# Side-chain edits in a minibinder against Liberibacter OmpA/MotB

The target was OmpA/MotB from Liberibacter.

Target sequence: MIKELGLSMFIMTTISGCGLASREKKKVFLHKSNDTDIVNKRFGSSLDKAEDEFQMQLQDTGIVVSRIGDMITCYIPVHVSFVSEVFLEKKFLPMLQLIATILNKFPSTVIAIQSHTDSIGTLKNNLLISQERADVIKSYLIQRGVSSNRFISVRGFAYKYPIDTNDTKVGRQNNQRIEIQIFPRGNIKK

Starting binder sequence: MKDDPEENFQEAKKRLLARGFSEEFVESLREIFYKEFEKAIKNPKVSGGMVVVKFVKYIEFINN

Co-folded model of the target and the binder:
């Protein structure tokens, strides 16, 4: 018995802005259909192999590897990757090399780098620092042979996306992080 | 934040509503969130906050 395949389509119907200009509702065929076939196409075996490689090679490095949907994320704590605001820790460079090597095994993927801070300091300063850290990581990966055209987004976000509370020292340390995100090329047209 | 899927879904919902998604749309994501959350937290190094942020960013990416 063959079930109907759902069609995935996102229709943007809103202008995002202040609270008075919030987004309107969206038509989401993906969310009304049980879209197993579309999900399987997005999560094909090549991304599964990339995830396995990241998990295996980065085991016991302090880098956490996670996957949601068709996105692999490597979480890199700032306290192990940088010795100061924007200078890479020498002992971390071999781990960046491992990441570059894996990225070069899967050249049909694209990369986003997103850098985050805790809430200490001004938004302006935290945007500058987080952006510079993201740029430093990109530059090193390119230096190790990752093609520059694979980087679709390299952004500092300051403290906009906390993963833990900013009310404790441990929570703030957890928020000081860089995320390297890996996607199949066909899912990201921006 | 505990590794309770409902608490983490409520945090993801709060963030998505703040980004202008409707409550009806966000509630439609509940089963997908639970599935992805349960899978992700099998890795003990993955926190609920990591899943929430990644899920919110994923939803934003596929709507751009």
């Amino acid at each position: 018995m063959i079930k109907e395949l759902g069609l995935s389509m996102f229709i943007m119907t809103t202008i995002s802005g202040c609270g008075l200009a919030s987004r309107e509702k969206k038509k989401v065929f993906l969310h009304k259909s049980n879209d197993t076939d579309i999900v399987n196409k997005r999560f094909g075996s090549s991304l599964d192999k990339a995830e396995d490689e990241f998990q295996m090679q980065l085991q016991d490095t302090g880098i956490v590897v996670s996957r949601i949907g068709d996105m692999i994320t490597c979480y890199i704590p700032v306290h192990v990757s940088f010795v100061s605001e924007v200078f890479l820790e020498k002992k971390f460079l071999p781990m960046l090399q491992l990441i570059a090597t894996i990225l070069n095994k899967f050249p049909s993927t694209v990369i986003a780098i997103q850098s985050h801070t805790d809430s200490i300091g001004t938004l302006k300063n935290n945007l500058l620092i987080s952006q510079e850290r993201a740029d430093v990581i990109k530059s090193y990966l390119i230096q190790r042979g990752v093609s520059s055209n694979r980087f679709i987004s390299v952004r500092g976000f300051a403290y906009k996306y906390p993963i833990d509370t900013n009310d404790t020292k441990v929570g703030r340390q957890n928020n000081q992080r860089i995320e390297i995100q890996i996607f199949p090329r066909g899912n990201i047209k921006k | 934040m505990k590794d309770d899927p409902e608490e983490n879904f409520q945090e993801a919902k709060k963030r998505l509503l703040a980004r202008g998604f409707s409550e009806e749309f966000v509630e439609s994501l509940r089963e997908i969130f639970y599935k992805e959350f349960e899978k992700a937290i099998k890795n003990p190094k993955v926190s609920g906050g990591m899943v929430v942020v990644k899920f919110v960013k994923y939803i934003e990416f596929i709507n751009n």

All structures and outcomes described here were computational predictions, and none was measured in a laboratory.

## 1. Asn64Val

The Asn64Val variant matched the starting design in predicted affinity. The edit replaced a polar amide with a small hydrophobic group at the binder's C-terminus. The starting design had no reliable placement on the target, and Val64 found no lasting partner there. The starting sequence remained the working design.

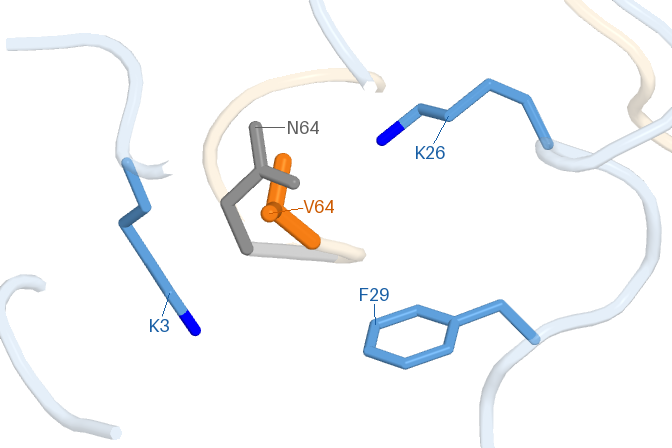
Asn64Val near target Lys3, Lys26 and Phe29, with the old binder overlaid on the new pose, the old side chain gray, the new one orange and target residues blue. The close-ups each come from a single predicted structure, whose polar contacts are dashed; the description keeps to bonds found in a majority of the models.

## 2. Phe21Met + Glu36Asp

With Phe21Met + Glu36Asp in place, the binder was predicted to perform about as well as the working design. A loop aromatic became a flexible thioether, and an acid in helix 2 was shortened. The binding mode stayed uncertain, and neither edit was kept.

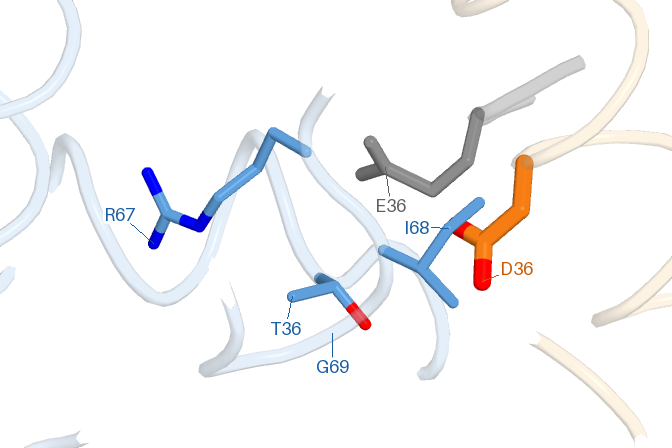
Glu36Asp with target Thr36, Arg67, Ile68 and Gly69.

## 3. Lys45Gln + Asn64Leu

Relative to the working design, Lys45Gln + Asn64Leu made the modelled interaction neither stronger nor weaker. Both edits lay in binder loops. The uncharged Gln45 rested against target Val64, while Leu64 grazed target Leu20. These contacts brought no evident benefit, and the edits were dropped.

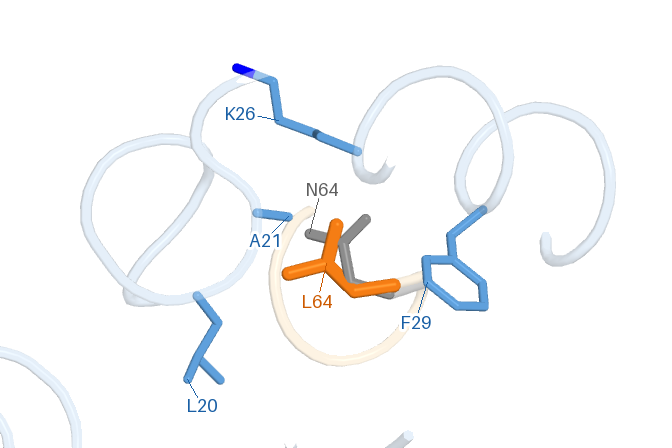
Asn64Leu near target Leu20, Ala21, Lys26 and Phe29, with the old binder overlaid on the new pose.

## 4. Lys45Tyr + Val53Lys + Asn64Asp

For Lys45Tyr + Val53Lys + Asn64Asp, the direction of predicted binding was downward from the working design. The loops gained an aromatic ring and an acid, and a hydrophobic position in helix 3 became positively charged. Neither design could be placed with confidence, so contacts did not explain the loss. All three edits were discarded.

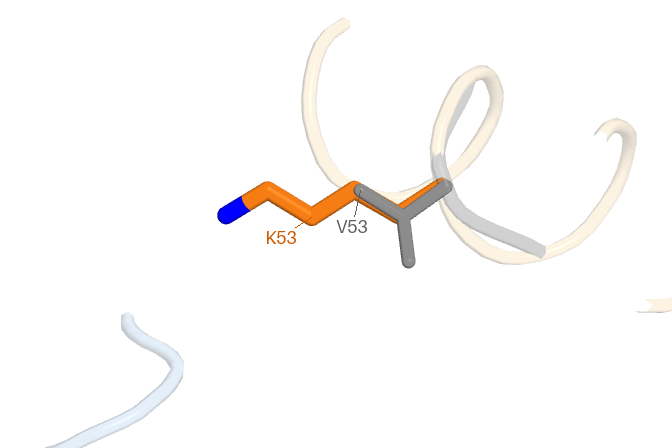
Val53Lys, with the old binder overlaid on the new pose and no target residue close enough to draw.

## 5. Arg15Glu + Glu31Asp + Asn63Phe

Computed binding after Arg15Glu + Glu31Asp + Asn63Phe moved neither up nor down from the working design. The edits reversed a charge in helix 1, shortened an acid in helix 2 and added a ring at the end of helix 3. No well-defined interface emerged, and none was retained.

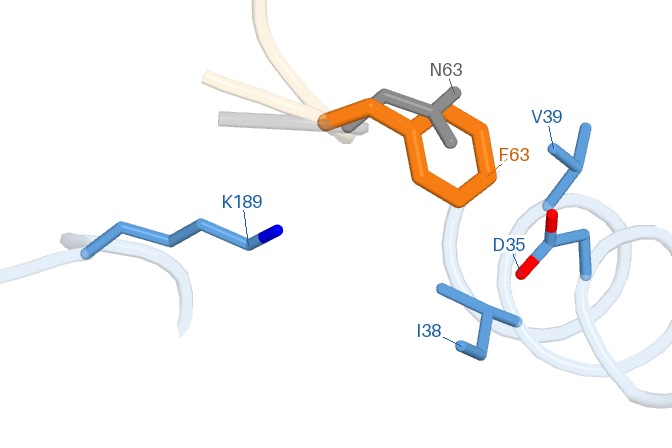
Asn63Phe near target Asp35, Ile38, Val39 and Lys189, with the old binder overlaid on the new pose.

## 6. Glu36Gln + Phe61Tyr + Ile62Val

The Glu36Gln + Phe61Tyr + Ile62Val variant had about the same predicted affinity as the working design. These conservative changes removed a charge from helix 2, and added a hydroxyl and trimmed a methyl group in helix 3. They left the binder's placement unresolved and were not carried forward.

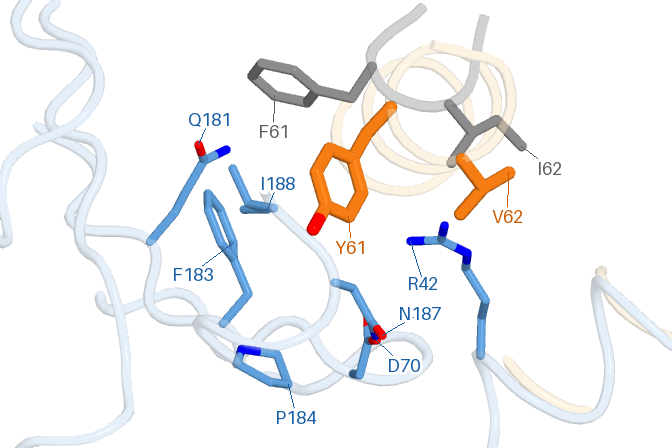
Phe61Tyr + Ile62Val with target residues including Arg42, Asp70, Phe183 and Ile188.

## 7. Phe55Met

With Phe55Met in place, the binder was predicted to match the working design. Methionine kept this helix 3 position hydrophobic while giving up the ring. Without a dependable complex for either design, the tie said little about which shape suited the target. Phe55 stayed.

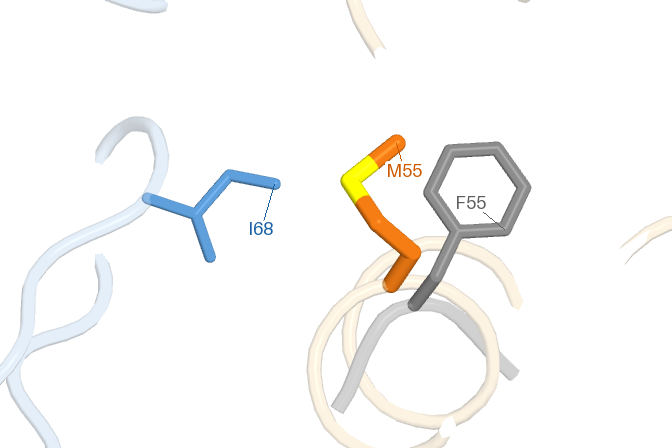
Phe55Met beside target Ile68.

## 8. Glu36Leu + Val51Tyr + Asn63Ser

Relative to the working design, Glu36Leu + Val51Tyr + Asn63Ser made the predicted interaction weaker. Helix 2 exchanged an acid for a hydrophobic group, while helix 3 gained a bulky ring and a smaller polar residue near its end. There were no trustworthy contacts to explain the decline, and no single edit could be blamed. The set was rejected.

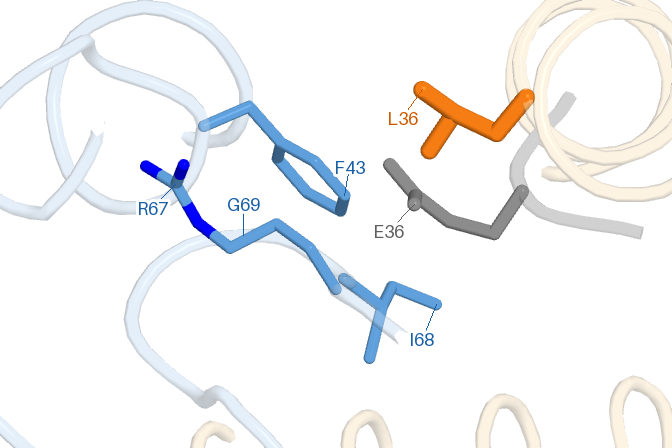
Glu36Leu with target Phe43, Arg67, Ile68 and Gly69.

## 9. Lys45Ser + Asn63Val + Asn64His

For Lys45Ser + Asn63Val + Asn64His, predicted binding showed no clear change from the working design. Removing a loop charge and replacing the binder's last two amides still left its position on the target in doubt. The starting sequence was again retained.

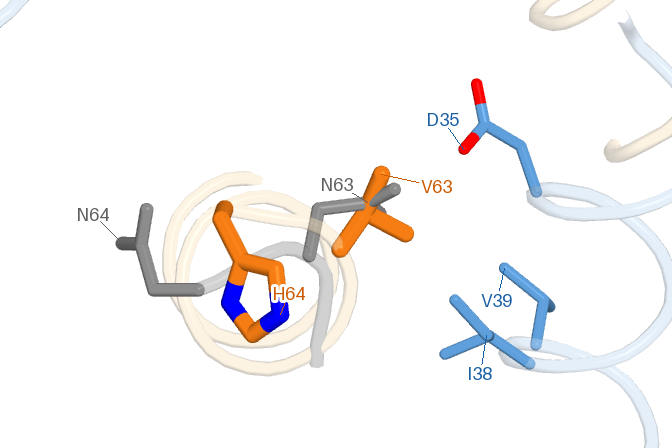
Asn63Val + Asn64His near target Asp35, Ile38 and Val39, with the old binder overlaid on the new pose.

## 10. Lys54Gln

Computed binding after Lys54Gln moved sharply upward from the working design. With lysine at this helix 3 position, the binder had lacked a reliable placement. Gln54 hydrogen-bonded to the backbone and side chain of target Ser66 and to target Thr73, and lay against target Ile68, Met71 and Thr73.

A neutral amide can both donate and accept hydrogen bonds, which probably suited these strands, where hydroxyl groups sit among hydrophobic side chains. Lysine can only donate, and its charge would be costly to bury. As the sole edit, Lys54Gln accounted for the gain, and it entered the working design.

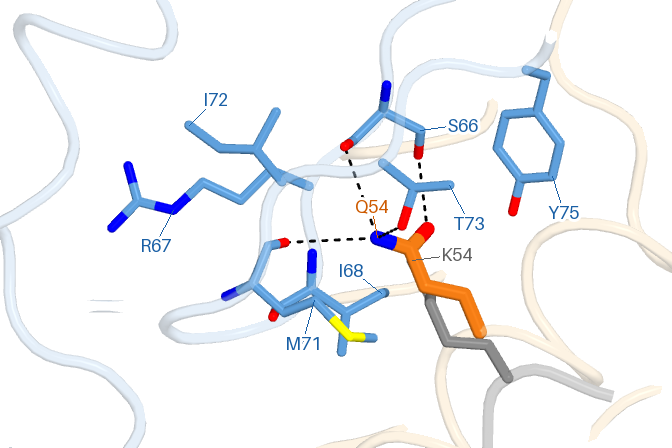
Lys54Gln with target residues including Ser66, Ile68, Met71 and Thr73.

## 11. Phe25Val

The Phe25Val variant was level with the new working design in predicted affinity. Neither side chain at this helix 2 position touched the target consistently. The binder shifted, bringing its Arg19 against target Tyr161 while its Val53 and Lys57 lost contact with that ring. These changes may have offset each other, and Phe25 was kept.

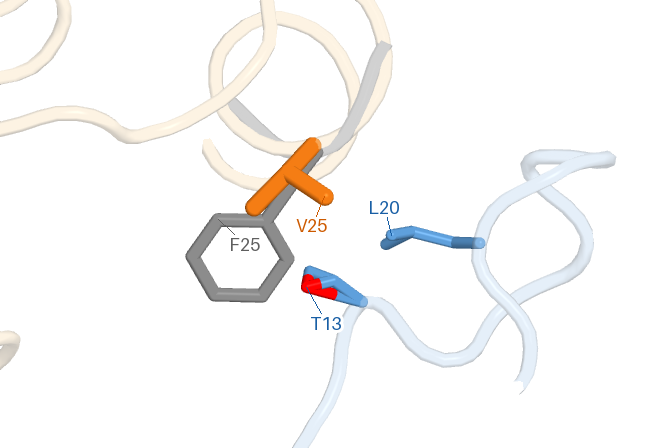
Phe25Val near target Thr13 and Leu20, with the old binder overlaid on the new pose.

## 12. Tyr58Leu + Phe61His

With Tyr58Leu + Phe61His in place, the binder was predicted to outperform the working design. Both edits lay in helix 3. Tyr58 had hydrogen-bonded to the backbones of target Arg42 and Asp70 and had contacted those residues along with Phe43, Ile68, Gly69 and Met71. Leu58 kept only the hydrophobic partners, target Phe43, Ile68 and Met71. Binder Phe61 had touched target Ile152, Phe183 and Ile188, whereas His61 met only Phe183.

The binder also repositioned. Its Arg19 reached target Tyr161, its Phe25 met target Val39, and its Ser28 hydrogen-bonded to target Thr36. The smaller side chains may have let helix 2 settle against the target helix, outweighing the local losses. Their separate contributions were unknown, and both edits were carried forward.

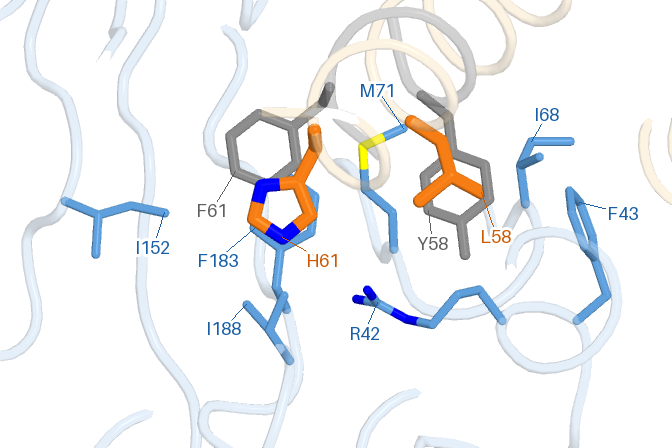
Tyr58Leu + Phe61His with target Arg42, Phe43, Ile68, Met71, Ile152, Phe183 and Ile188.

## 13. Ile41Leu + Ser47Thr + Val51Ala

Relative to the working design, Ile41Leu + Ser47Thr + Val51Ala made the modelled interaction stronger. The edited residues themselves made little contact. Position 41 in helix 2 had no stable partner before or after, and loop residue Thr47 lost the glancing contact of Ser47 with target Ile163. In helix 3, Ala51 only brushed target Ile68, as valine had.

The gains appeared elsewhere. Binder Ala40 met target Ile68, binder Met50 met target Val64, and binder Gln54 added a hydrogen bond to the backbone of target Met71. In exchange, Gln54 lost its packing against target Thr73, and binder Arg19 lost a hydrogen bond to target Tyr161. A subtly better fit against the strands was plausible, but no edit could be credited alone. All three joined the working design.

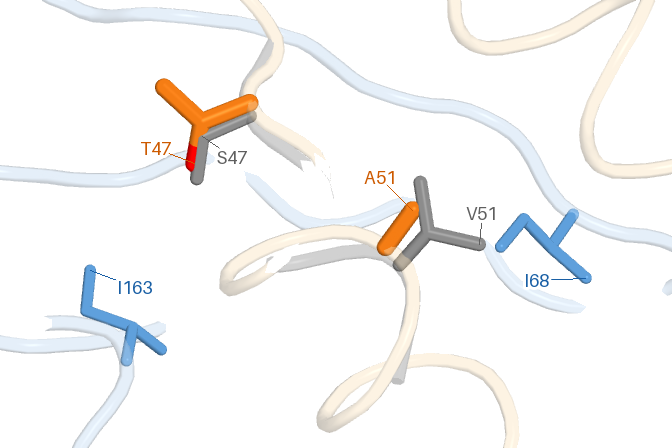
Ser47Thr + Val51Ala with target Ile68 and Ile163.

## 14. Met50Phe

For Met50Phe, predicted binding fell below that of the working design. Met50, in helix 3, had lain against target Val64, Tyr75 and Ile163, with its own backbone hydrogen-bonded to Tyr75. Phe50 still touched Tyr75 and Ile163 and added target Ser66, Thr73 and Glu179, but lost Val64 and the hydrogen bond.

Binder Gln54 gained packing with target Thr73 and hydrogen bonds to target Glu179 and Gln181. However, binder Glu36 and Ala40 parted from target Ile68, and binder Val46 from target Ser66. The rigid ring seemed to win new contacts at the expense of the surrounding fit, and Met50 was retained.

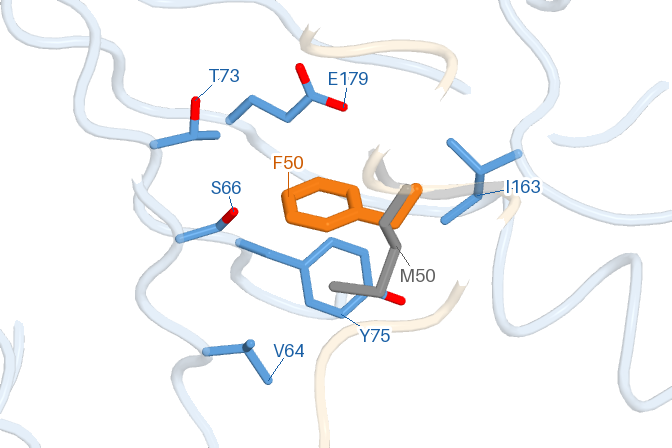
Met50Phe with target Val64, Ser66, Thr73, Tyr75, Ile163 and Glu179.

## 15. Phe25Leu

Computed binding after Phe25Leu moved neither up nor down from the working design. Phe25 had rested on target Val39, while Leu25 met target Leu30, His31 and Asp35. Binder Arg19 and Ser22 gained hydrogen bonds to target Tyr161 and the target His31 backbone, respectively. Binder Phe21 reached target Val28, but binder Ala40 left target Ile68. The exchange appeared roughly even, and the edit was not adopted.

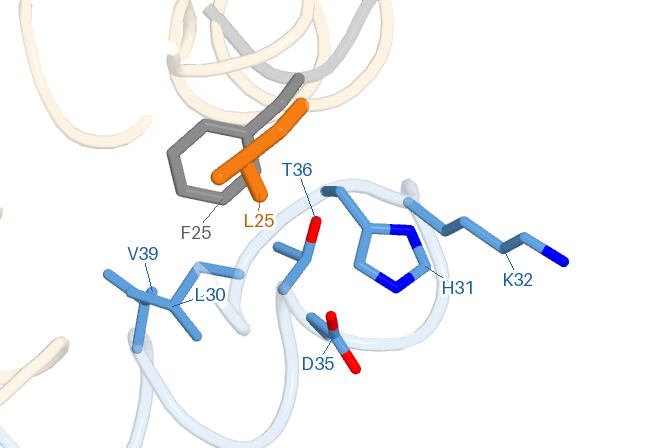
Phe25Leu with target residues including Leu30, His31, Asp35 and Val39.

## 16. Lys57Asp

The Lys57Asp variant roughly matched the working design in predicted affinity. From helix 3, Lys57 had formed a salt bridge with target Glu179, hydrogen-bonded to target Gln114 and His116, and leaned on target Gln114 and Tyr161. It had also sat near the positive target Arg177. Asp57 instead touched target Met71 and hydrogen-bonded to target Gln181, close to the negative Glu179.

Either charge thus faced a like charge on the target, which may explain why losing the salt bridge had no evident cost. Lys57 remained.

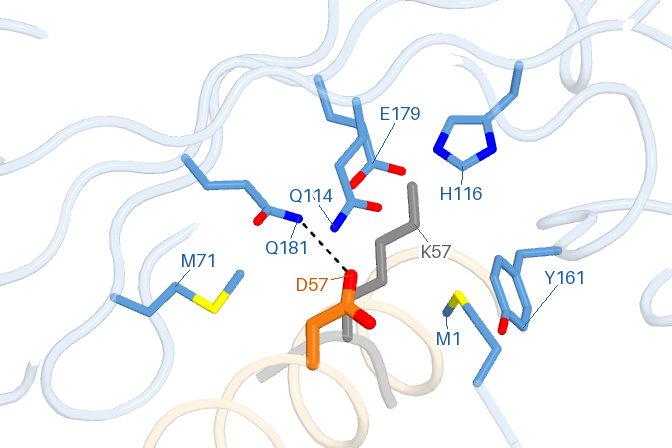
Lys57Asp with target residues including Met71, Gln114, His116, Glu179 and Gln181.

## 17. Met50Leu

With Met50Leu in place, the binder was predicted to underperform the working design by a wide margin. Leu50 still touched target Tyr75 but lost the backbone hydrogen bond to it, along with the contacts to target Val64 and Ile163. Binder Glu36 and Ala40 again separated from target Ile68. The shorter, branched leucine probably could not span the patch. Taken with the phenylalanine result, this suggested that methionine's reach and flexibility mattered beyond its hydrophobicity. The edit was discarded.

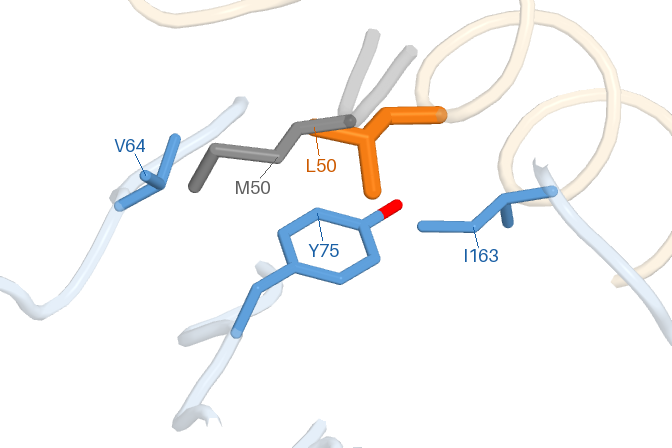
Met50Leu with target Val64, Tyr75 and Ile163.

## Final design and target preferences

The best design came from trial 13 and carried Ile41Leu + Ser47Thr + Val51Ala + Lys54Gln + Tyr58Leu + Phe61His. It was predicted to bind far better than the starting design, through a confidently modelled interface.

Final binder sequence: MKDDPEENFQEAKKRLLARGFSEEFVESLREIFYKEFEKALKNPKVTGGMAVVQFVKLIEHINN

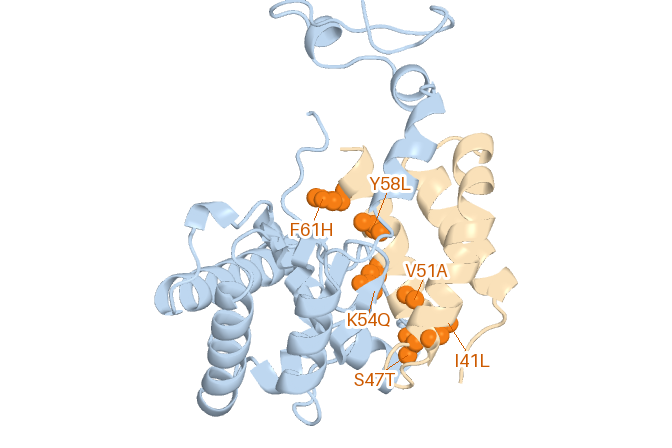
The whole final complex, with the target pale blue, the binder pale orange and side chains that differ from the start as orange spheres.

The predictions favored a binder that laid helix 3 against the target's strands, with the clearest preferences at two positions. Binder position 54 favored neutral glutamine over lysine, with hydrogen bonds to target Ser66, Thr73 and the Met71 backbone. Binder position 50 favored a long, flexible methionine spanning target Val64, Tyr75 and Ile163.

Hydrophobic contacts extended this core, although their individual worth was not established. Binder Phe55 and Leu58 covered target Phe43 and Ile68, supported by Ile32, Glu36 and Ala40 from binder helix 2. Binder Phe25, Leu29 and Ile62 gathered around target Val39, and binder Val53 met target Tyr161 and Ile163. Binder His61 lay against target Phe183 and, in the final complex, Ile188. Leu58 and His61 were favored as a pair over the larger aromatics, and Leu41, Thr47 and Ala51 as a set. Binder positions 25 and 57 were more permissive, accepting smaller hydrophobic residues and a charge reversal, respectively.

The predictions argued against lysine at binder position 54, against phenylalanine or especially leucine at position 50, and against the combinations that included Val53Lys or Val51Tyr. Overall, they favored side chains that let both binder helices sit against the target over those that simply made more contacts of their own.